Designing a nanobody against the flagellar rod protein FlgB

An arginine stands out on one helix of our target, surrounded in the starting model by acidic, basic and hydrophobic side chains of a nanobody. The target is FlgB, a flagellar basal body rod protein from Acidobacteriota. The structures are all models, and every effect on binding comes from calculation rather than experiment.

Here is the target sequence: MFERTGLELGGFLTHLVRRQEVIASNIANADTPGYRARDISAPASFAEVLTSSFGNPVEAPDLAQRNDGNNVSIDREARLLAENTLRFNLVTQMLRGELKGLRSAIAEGKNA

And here is the starting nanobody: EVQLVESGGGLVQAGGSLRLSCVASGIINDLFFMAWYRQPPGNERDWVATILLFLTLYADSVKGRFTVSRDNAKNTLYLQMNSLEPEDTATYYCWDIIRKIWGQGTLVTVSS

Here is the predicted structure of the unmutated complex.
């Protein structure tokens, strides 16, 4: 049971690492003429995690573009990076069995 | 833009059951880190349940009676509430832990 849970959490971490690389590429190309920001969708189910059926990066929809066709928004990419980092931290704490971080996520909702 | 809309609240007799739904718009397959809170009339908002991937956590007052679940294909979070008590009367909110957004709430009234 715990070994299967570790595989599922590890698979989700792999998704998060890959997504972070895409976000970093968007940021690195914020000044590249014609560059289009991409993203990776989260899996629909854990069956997709176990089969490594994560989607390929696709162009992010509905972003404003500049005259050179580039549609990277640094503010948007920074927000996505922070969100992805939070997911990574939560999953890492779940793998380590650390309740302290989980309690902080619960407390933040109460105080929000 | 992401929005959360709760539904399924209403009036129910003690001992009854309700299922609340929280439908997310503006995101796809990304309800992995979600929570339910409730605000009893005249009181502060209290934590009810949290779902982190496949891990579920419950407040002691609802453990064994409430079940949180998720259908990412429908972008919907559920709270199944069984053996309802008058003390469960509250406005119930879903909370996106990552994006830090609340739904509008759905009122549950449990009569004696």

Numbering runs sequentially along each chain, with no antibody scheme. That arginine is the target's Arg87, which forms a salt bridge with Asp30 in the nanobody's CDR1 loop. The other binding loops, CDR2 and CDR3, also reach this mostly helical site, as does the framework. All replacements are in the nanobody, and each design is built on and compared with the best so far, the working design.

We begin with p.Phe32Ser in CDR1 and p.Leu55Pro in CDR2, where the original residues rest on target Phe12 and Met94, respectively. The pair is predicted to be severely deleterious. No reliable binding pose emerges. Lost hydrophobic surface or a loop constrained by proline could be responsible, and we keep the starting sequence.

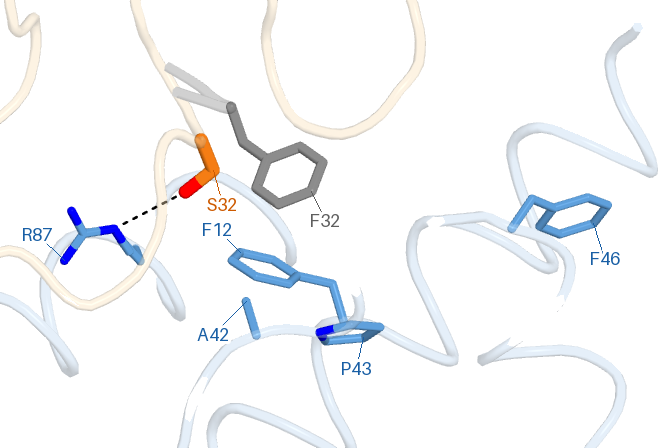
Here is p.Phe32Ser near target Phe12, Phe46 and Arg87, with the old side chain gray, the new one orange and target residues blue. In every panel, a dashed line is a polar contact in that particular model; the discussion ignores those that don't recur across predictions.

Next, p.Phe54Ser removes a CDR2 ring that lies against target Thr5, Leu9 and Phe46. The change is predicted to be neutral. Serine retains only the contact with Phe46, suggesting that the ring contributes little overall. The working design stays as it is.

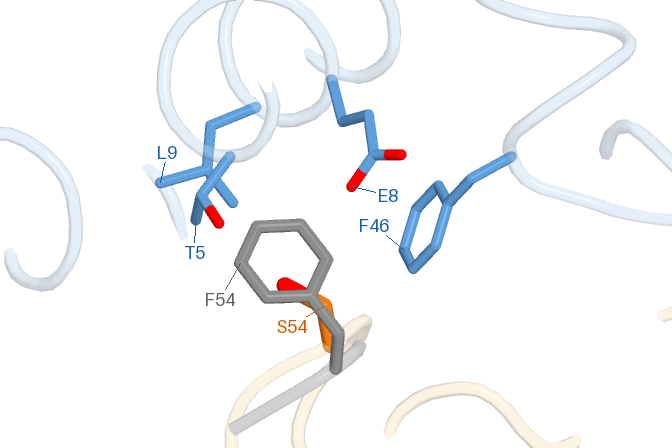
The p.Phe54Ser replacement is shown with target Thr5, Glu8, Leu9 and Phe46.

Now we combine p.Phe32Tyr with p.Leu57Tyr in CDR2. Phe32 touches target Phe12, while Leu57 only grazes target Ile106. The modelled interface improves, and this becomes the working design. Tyr32 keeps Phe12, adds target Ala42 and Phe46, and hydrogen bonds to the backbone of target Pro43. Tyr57 and nanobody Thr50 meet target Leu102 as nanobody Leu52 leaves it, and framework Arg45 bonds to the backbone of target Ala112. Tyrosine offers both a ring and a hydroxyl, but we cannot divide the credit between the replacements.

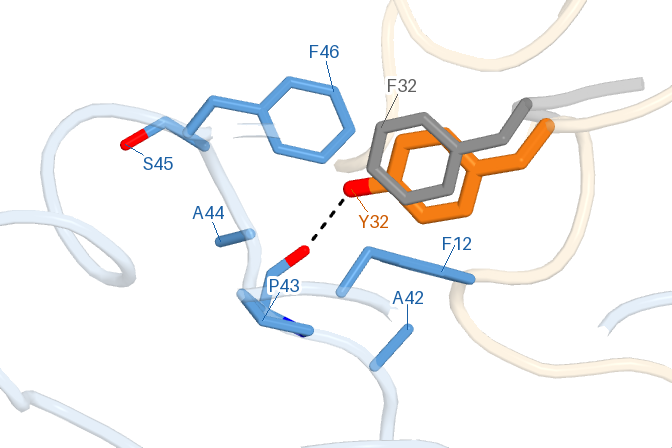
This view shows p.Phe32Tyr beside target Phe12 and the stretch from Ala42 to Phe46.

On this background we revisit p.Phe54Ser, the ring now touching target Thr5, Glu8, Leu9 and Phe46. The design is predicted to bind more tightly, so we carry it forward. Ser54 hydrogen bonds to Glu8 and still touches Phe46, while nanobody Leu53 and Leu55 pick up Leu9 and Thr5, respectively. The tyrosines may position the loop so that a small polar residue becomes useful. A replacement's value can depend on the sequence around it.

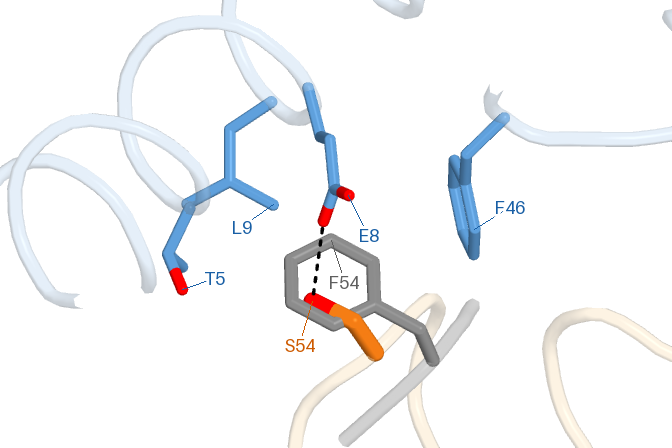
Target Thr5, Glu8, Leu9 and Phe46 surround p.Phe54Ser in the tyrosine background.

Consider p.Phe33Ile in CDR1 with p.Trp95Thr in CDR3. Phe33 sits among target Phe12, Arg87, Leu90 and Val91, and Trp95 covers target Gly109 and Ala112. We expect a far weaker binder and keep neither change. The model cannot place the nanobody with confidence. Shorter, branched side chains may leave gaps at either site.

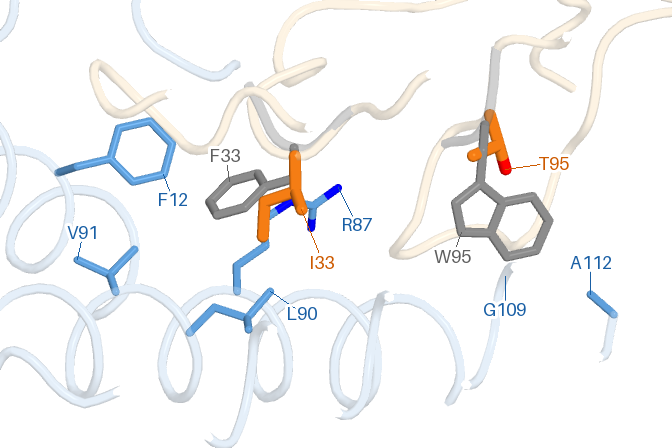
Laid onto the earlier pose, p.Phe33Ile and p.Trp95Thr appear with target Phe12, Arg87, Leu90, Val91, Gly109 and Ala112.

With p.Leu55Thr we alter a leucine that touches target Thr5 and Met94. The modelled interface deteriorates sharply, and leucine stays. Threonine hydrogen bonds to Thr5 but loses Met94, and the pose shifts. Nanobody Phe33 leaves Arg87 and gains target Leu9 and Met94, while Tyr32 loses its bond to Pro43. One new hydrogen bond apparently cannot replace packing that steadies the whole arrangement.

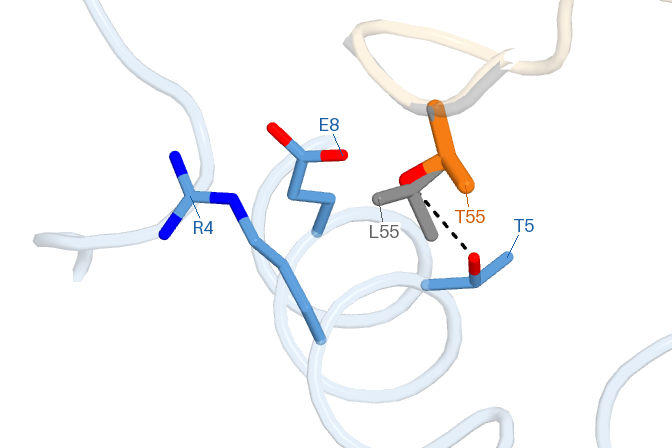
With the old binder laid onto the new pose, p.Leu55Thr is shown near target Arg4, Thr5 and Glu8.

Then come p.Phe33Tyr and p.Ile98Leu. Phe33 occupies the patch around target Leu90 and Val91, and CDR3's Ile98 lies against target Glu83, Leu86 and Arg87. Together they are predicted to be highly damaging, and both are dropped. No dependable pose remains. An added hydroxyl or a moved branch may be enough to spoil a close fit, though we cannot say which.

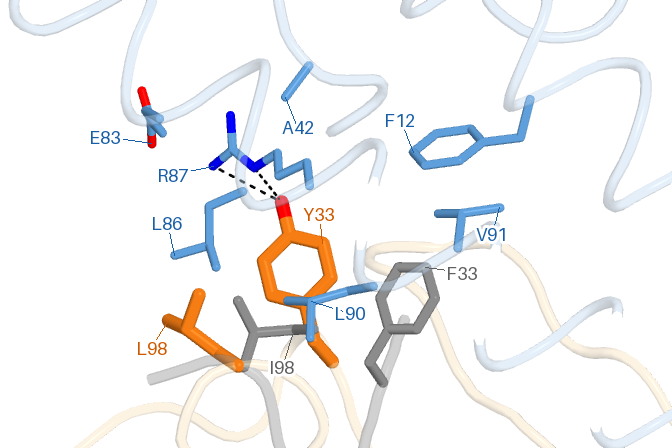
The p.Phe33Tyr and p.Ile98Leu replacements appear with target Phe12, Glu83, Leu86, Arg87, Leu90 and Val91.

Our next design pairs p.Asn29Lys in CDR1 with p.Leu52Phe in CDR2. Asn29 touches target Ala44, and Leu52 touches target Met94. It is predicted to bind more weakly, so we set it aside. Lys29 finds no steady partner, and nanobody Asn72 loses a hydrogen bond to the Ala44 backbone. Phe52 keeps Met94 and adds Leu102. Losses around Ala44 may outweigh the gains, but neither replacement is isolated.

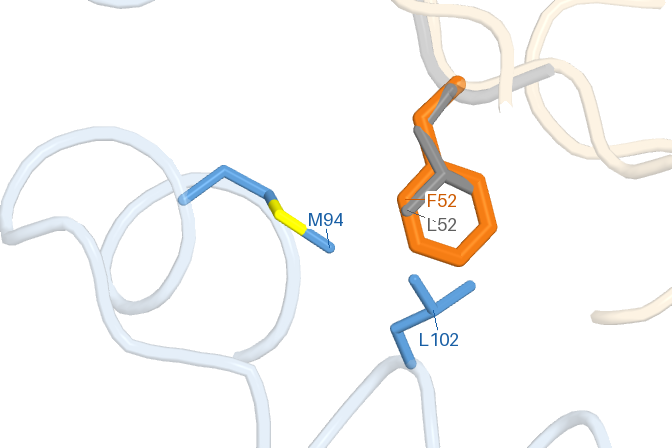
Here p.Leu52Phe faces target Met94 and Leu102.

Take p.Ile98Tyr alone, at the isoleucine lying along target Glu83, Leu86 and Arg87. The predicted effect is strongly deleterious, and isoleucine remains. The complex has no convincing pose. Given the earlier design containing leucine here, this spot may need isoleucine's particular compact shape.

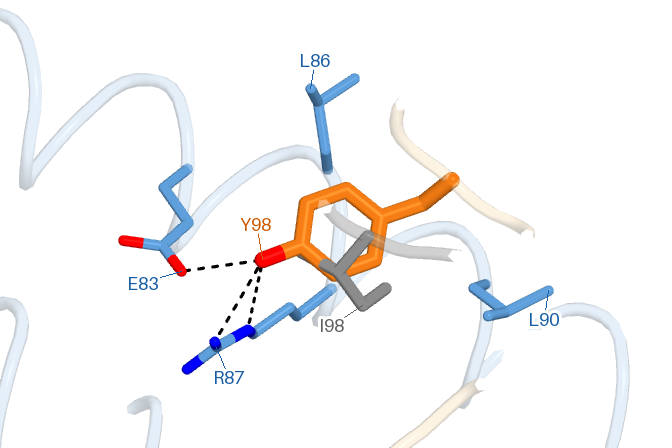
Target Glu83, Leu86, Arg87 and Leu90 are drawn around p.Ile98Tyr.

We turn to p.Phe33Pro with p.Leu55Asp, replacing the ring against target Phe12 and Arg87 and the leucine against target Thr5 and Met94. Predicted binding is much weaker, and the working design stands. The model settles on no trustworthy arrangement. Proline removes the aromatic surface and aspartate brings charge to a hydrophobic contact, so either could be costly.

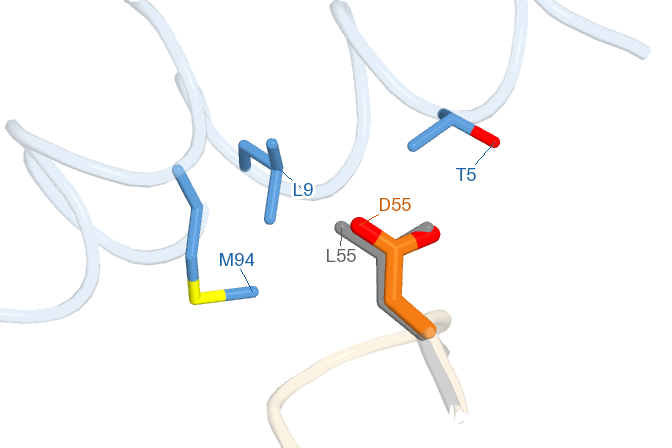
Laid onto the earlier pose, p.Leu55Asp is shown with target Thr5, Leu9 and Met94.

In CDR2, p.Leu53Pro changes a residue nestled among target Leu9, Phe12, Phe46, Val91 and Met94. This is expected to be a weaker binder, and we leave it behind. Proline retains only the two phenylalanines, and neighboring Ser54 trades Phe46 for Leu9. Proline probably lacks the reach to fill this hydrophobic pocket.

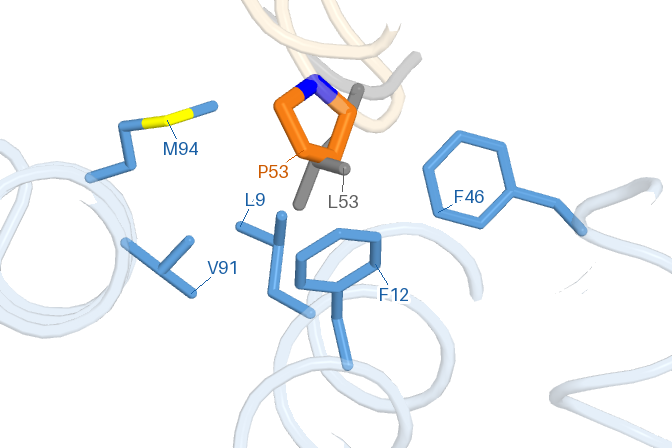
This close-up places p.Leu53Pro among target Leu9, Phe12, Phe46, Val91 and Met94.

Back in CDR1, we try p.Asn29Ser with p.Tyr32Asp. Asn29 contacts target Ala44, while Tyr32 lies on target Phe12, Ala42 and Phe46 and bonds to Pro43. The modelled interface deteriorates, so neither is adopted. Ser29 makes no lasting contact, Asp32 only brushes Phe12, and nanobody Leu53 loses Phe46 and Val91. A short acid seems a poor match for aromatic neighbors, although Ser29 may share the cost.

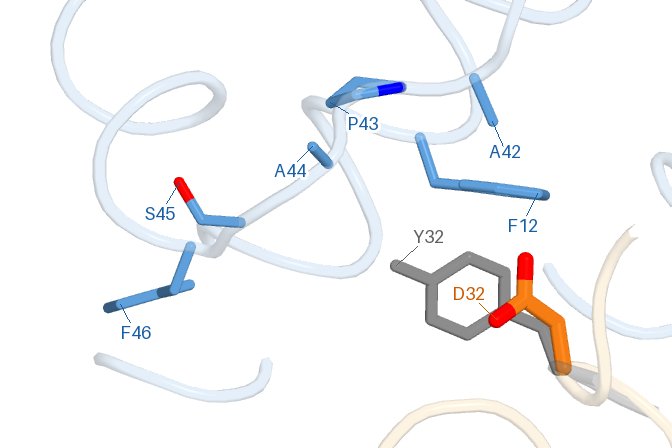
The p.Tyr32Asp replacement is shown beside target Phe12, Ala42, Pro43 and Phe46.

Now p.Leu52Asn puts an amide where leucine touches target Met94. The design is predicted to bind far more weakly and goes no further. Asparagine still touches Met94, but nanobody Leu53 loses Val91 and nanobody Lys100 loses its packing on target Glu108. Polarity beside methionine may be unfavorable, though the contacts hardly explain so large a drop.

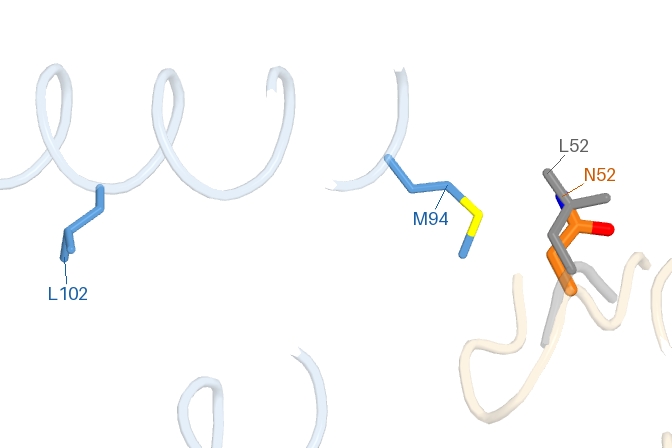
Here is p.Leu52Asn with target Met94 and Leu102.

In CDR3, p.Lys100Gln removes the charge from a lysine that lies against target Glu108 and forms a salt bridge with it. The change is predicted to be deleterious, and we retain lysine. Glutamine has no stable target contact, and framework Arg45 loses its bond to Ala112. The charge pair probably helps secure this end of the interface.

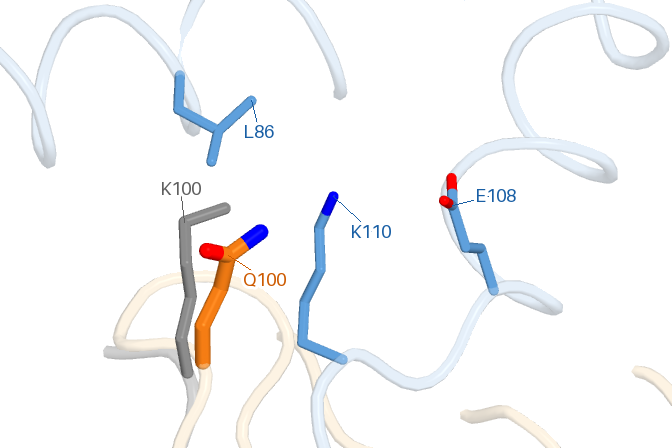
Target Leu86, Glu108 and Lys110 accompany p.Lys100Gln.

The next design combines p.Leu52Ser and p.Leu53Phe. Both leucines touch target Met94, and Leu53 also reaches Leu9, Phe12, Phe46 and Val91. We expect a weaker binder and keep the leucines. Ser52 touches Met94 and Leu102, while Phe53 gains target Glu8 but loses Val91. Nanobody Ser54 loses its bond to Glu8, and framework Tyr37 and Arg45 lose bonds to the backbone of target Ala105 and Gly109. A poorer CDR2 fit may unsettle distant contacts.

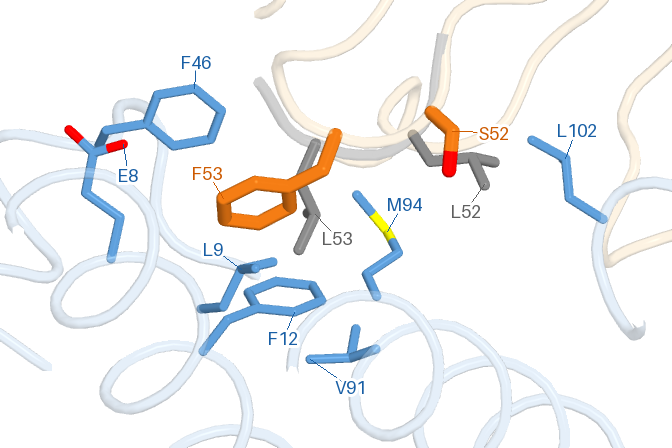
The p.Leu52Ser and p.Leu53Phe replacements appear with target Glu8, Leu9, Phe12, Phe46, Val91, Met94 and Leu102.

With p.Leu53His we again change the leucine in the pocket between target Leu9 and Met94. It is predicted to be damaging and is not kept. Histidine touches Glu8, Leu9 and Phe12 but misses Phe46, Val91 and Met94, and the Ser54 bond to Glu8 disappears. Like proline and phenylalanine, it fails to reach Val91, suggesting that leucine's shape matters as well as its hydrophobicity.

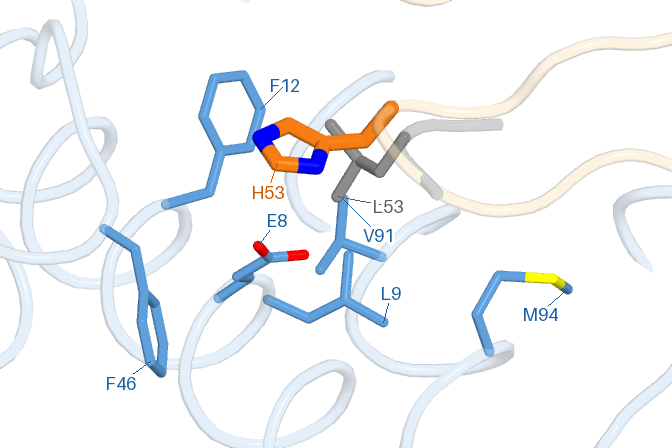
This view shows p.Leu53His with target Glu8, Leu9, Phe12, Phe46, Val91 and Met94.

Now p.Trp95Arg replaces the CDR3 ring that covers target Gly109 and Ala112. The replacement is predicted to be advantageous, and we adopt it. Arginine touches only Gly109, so the contacts do not explain the gain. Its charge might suit nearby target Glu108, but no salt bridge appears.

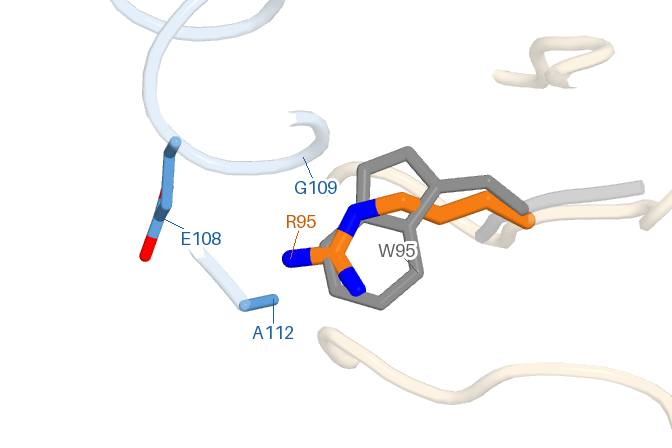
Here p.Trp95Arg is drawn with target Glu108, Gly109 and Ala112.

That design is the best overall. It carries p.Phe32Tyr, p.Phe54Ser, p.Leu57Tyr and p.Trp95Arg, has a confidently modelled interface, and is predicted to bind much more tightly than the starting nanobody.

Its sequence is: EVQLVESGGGLVQAGGSLRLSCVASGIINDLYFMAWYRQPPGNERDWVATILLSLTYYADSVKGRFTVSRDNAKNTLYLQMNSLEPEDTATYYCRDIIRKIWGQGTLVTVSS

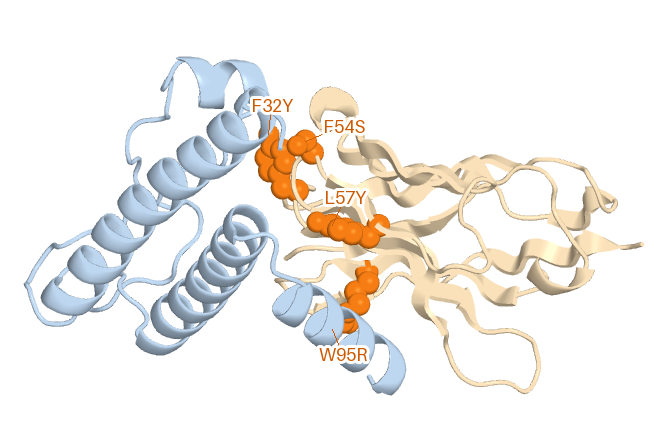
The whole final complex shows the target in pale blue, the binder in pale orange and side chains that differ from the start as orange spheres.

So what does FlgB want? The predictions favor a closely fitted hydrophobic center: nanobody Leu53 among target Leu9, Phe12, Phe46 and Val91, Leu52 and Leu55 on target Met94, and Ile98 along target Glu83, Leu86 and Arg87. They also favor Phe33 against Phe12, Arg87, Leu90 and Val91, although it is only ever replaced alongside another residue. The tyrosines are supported as a pair, with Tyr32 reaching the Pro43 backbone and Tyr57 covering Leu102.

Around that center, the models favor a small hydrogen-bonding residue at nanobody position 54 for target Glu8 once the tyrosines are present, a positive charge at 100 for target Glu108, and arginine over tryptophan at 95. The Asp30 salt bridge to Arg87 and the framework's bonds to the target's C-terminal backbone are present but not directly tested. The predictions argue against polar residues at 52, 53 or 55, proline at 53, a bulky ring at 98, and removing the charge at 100.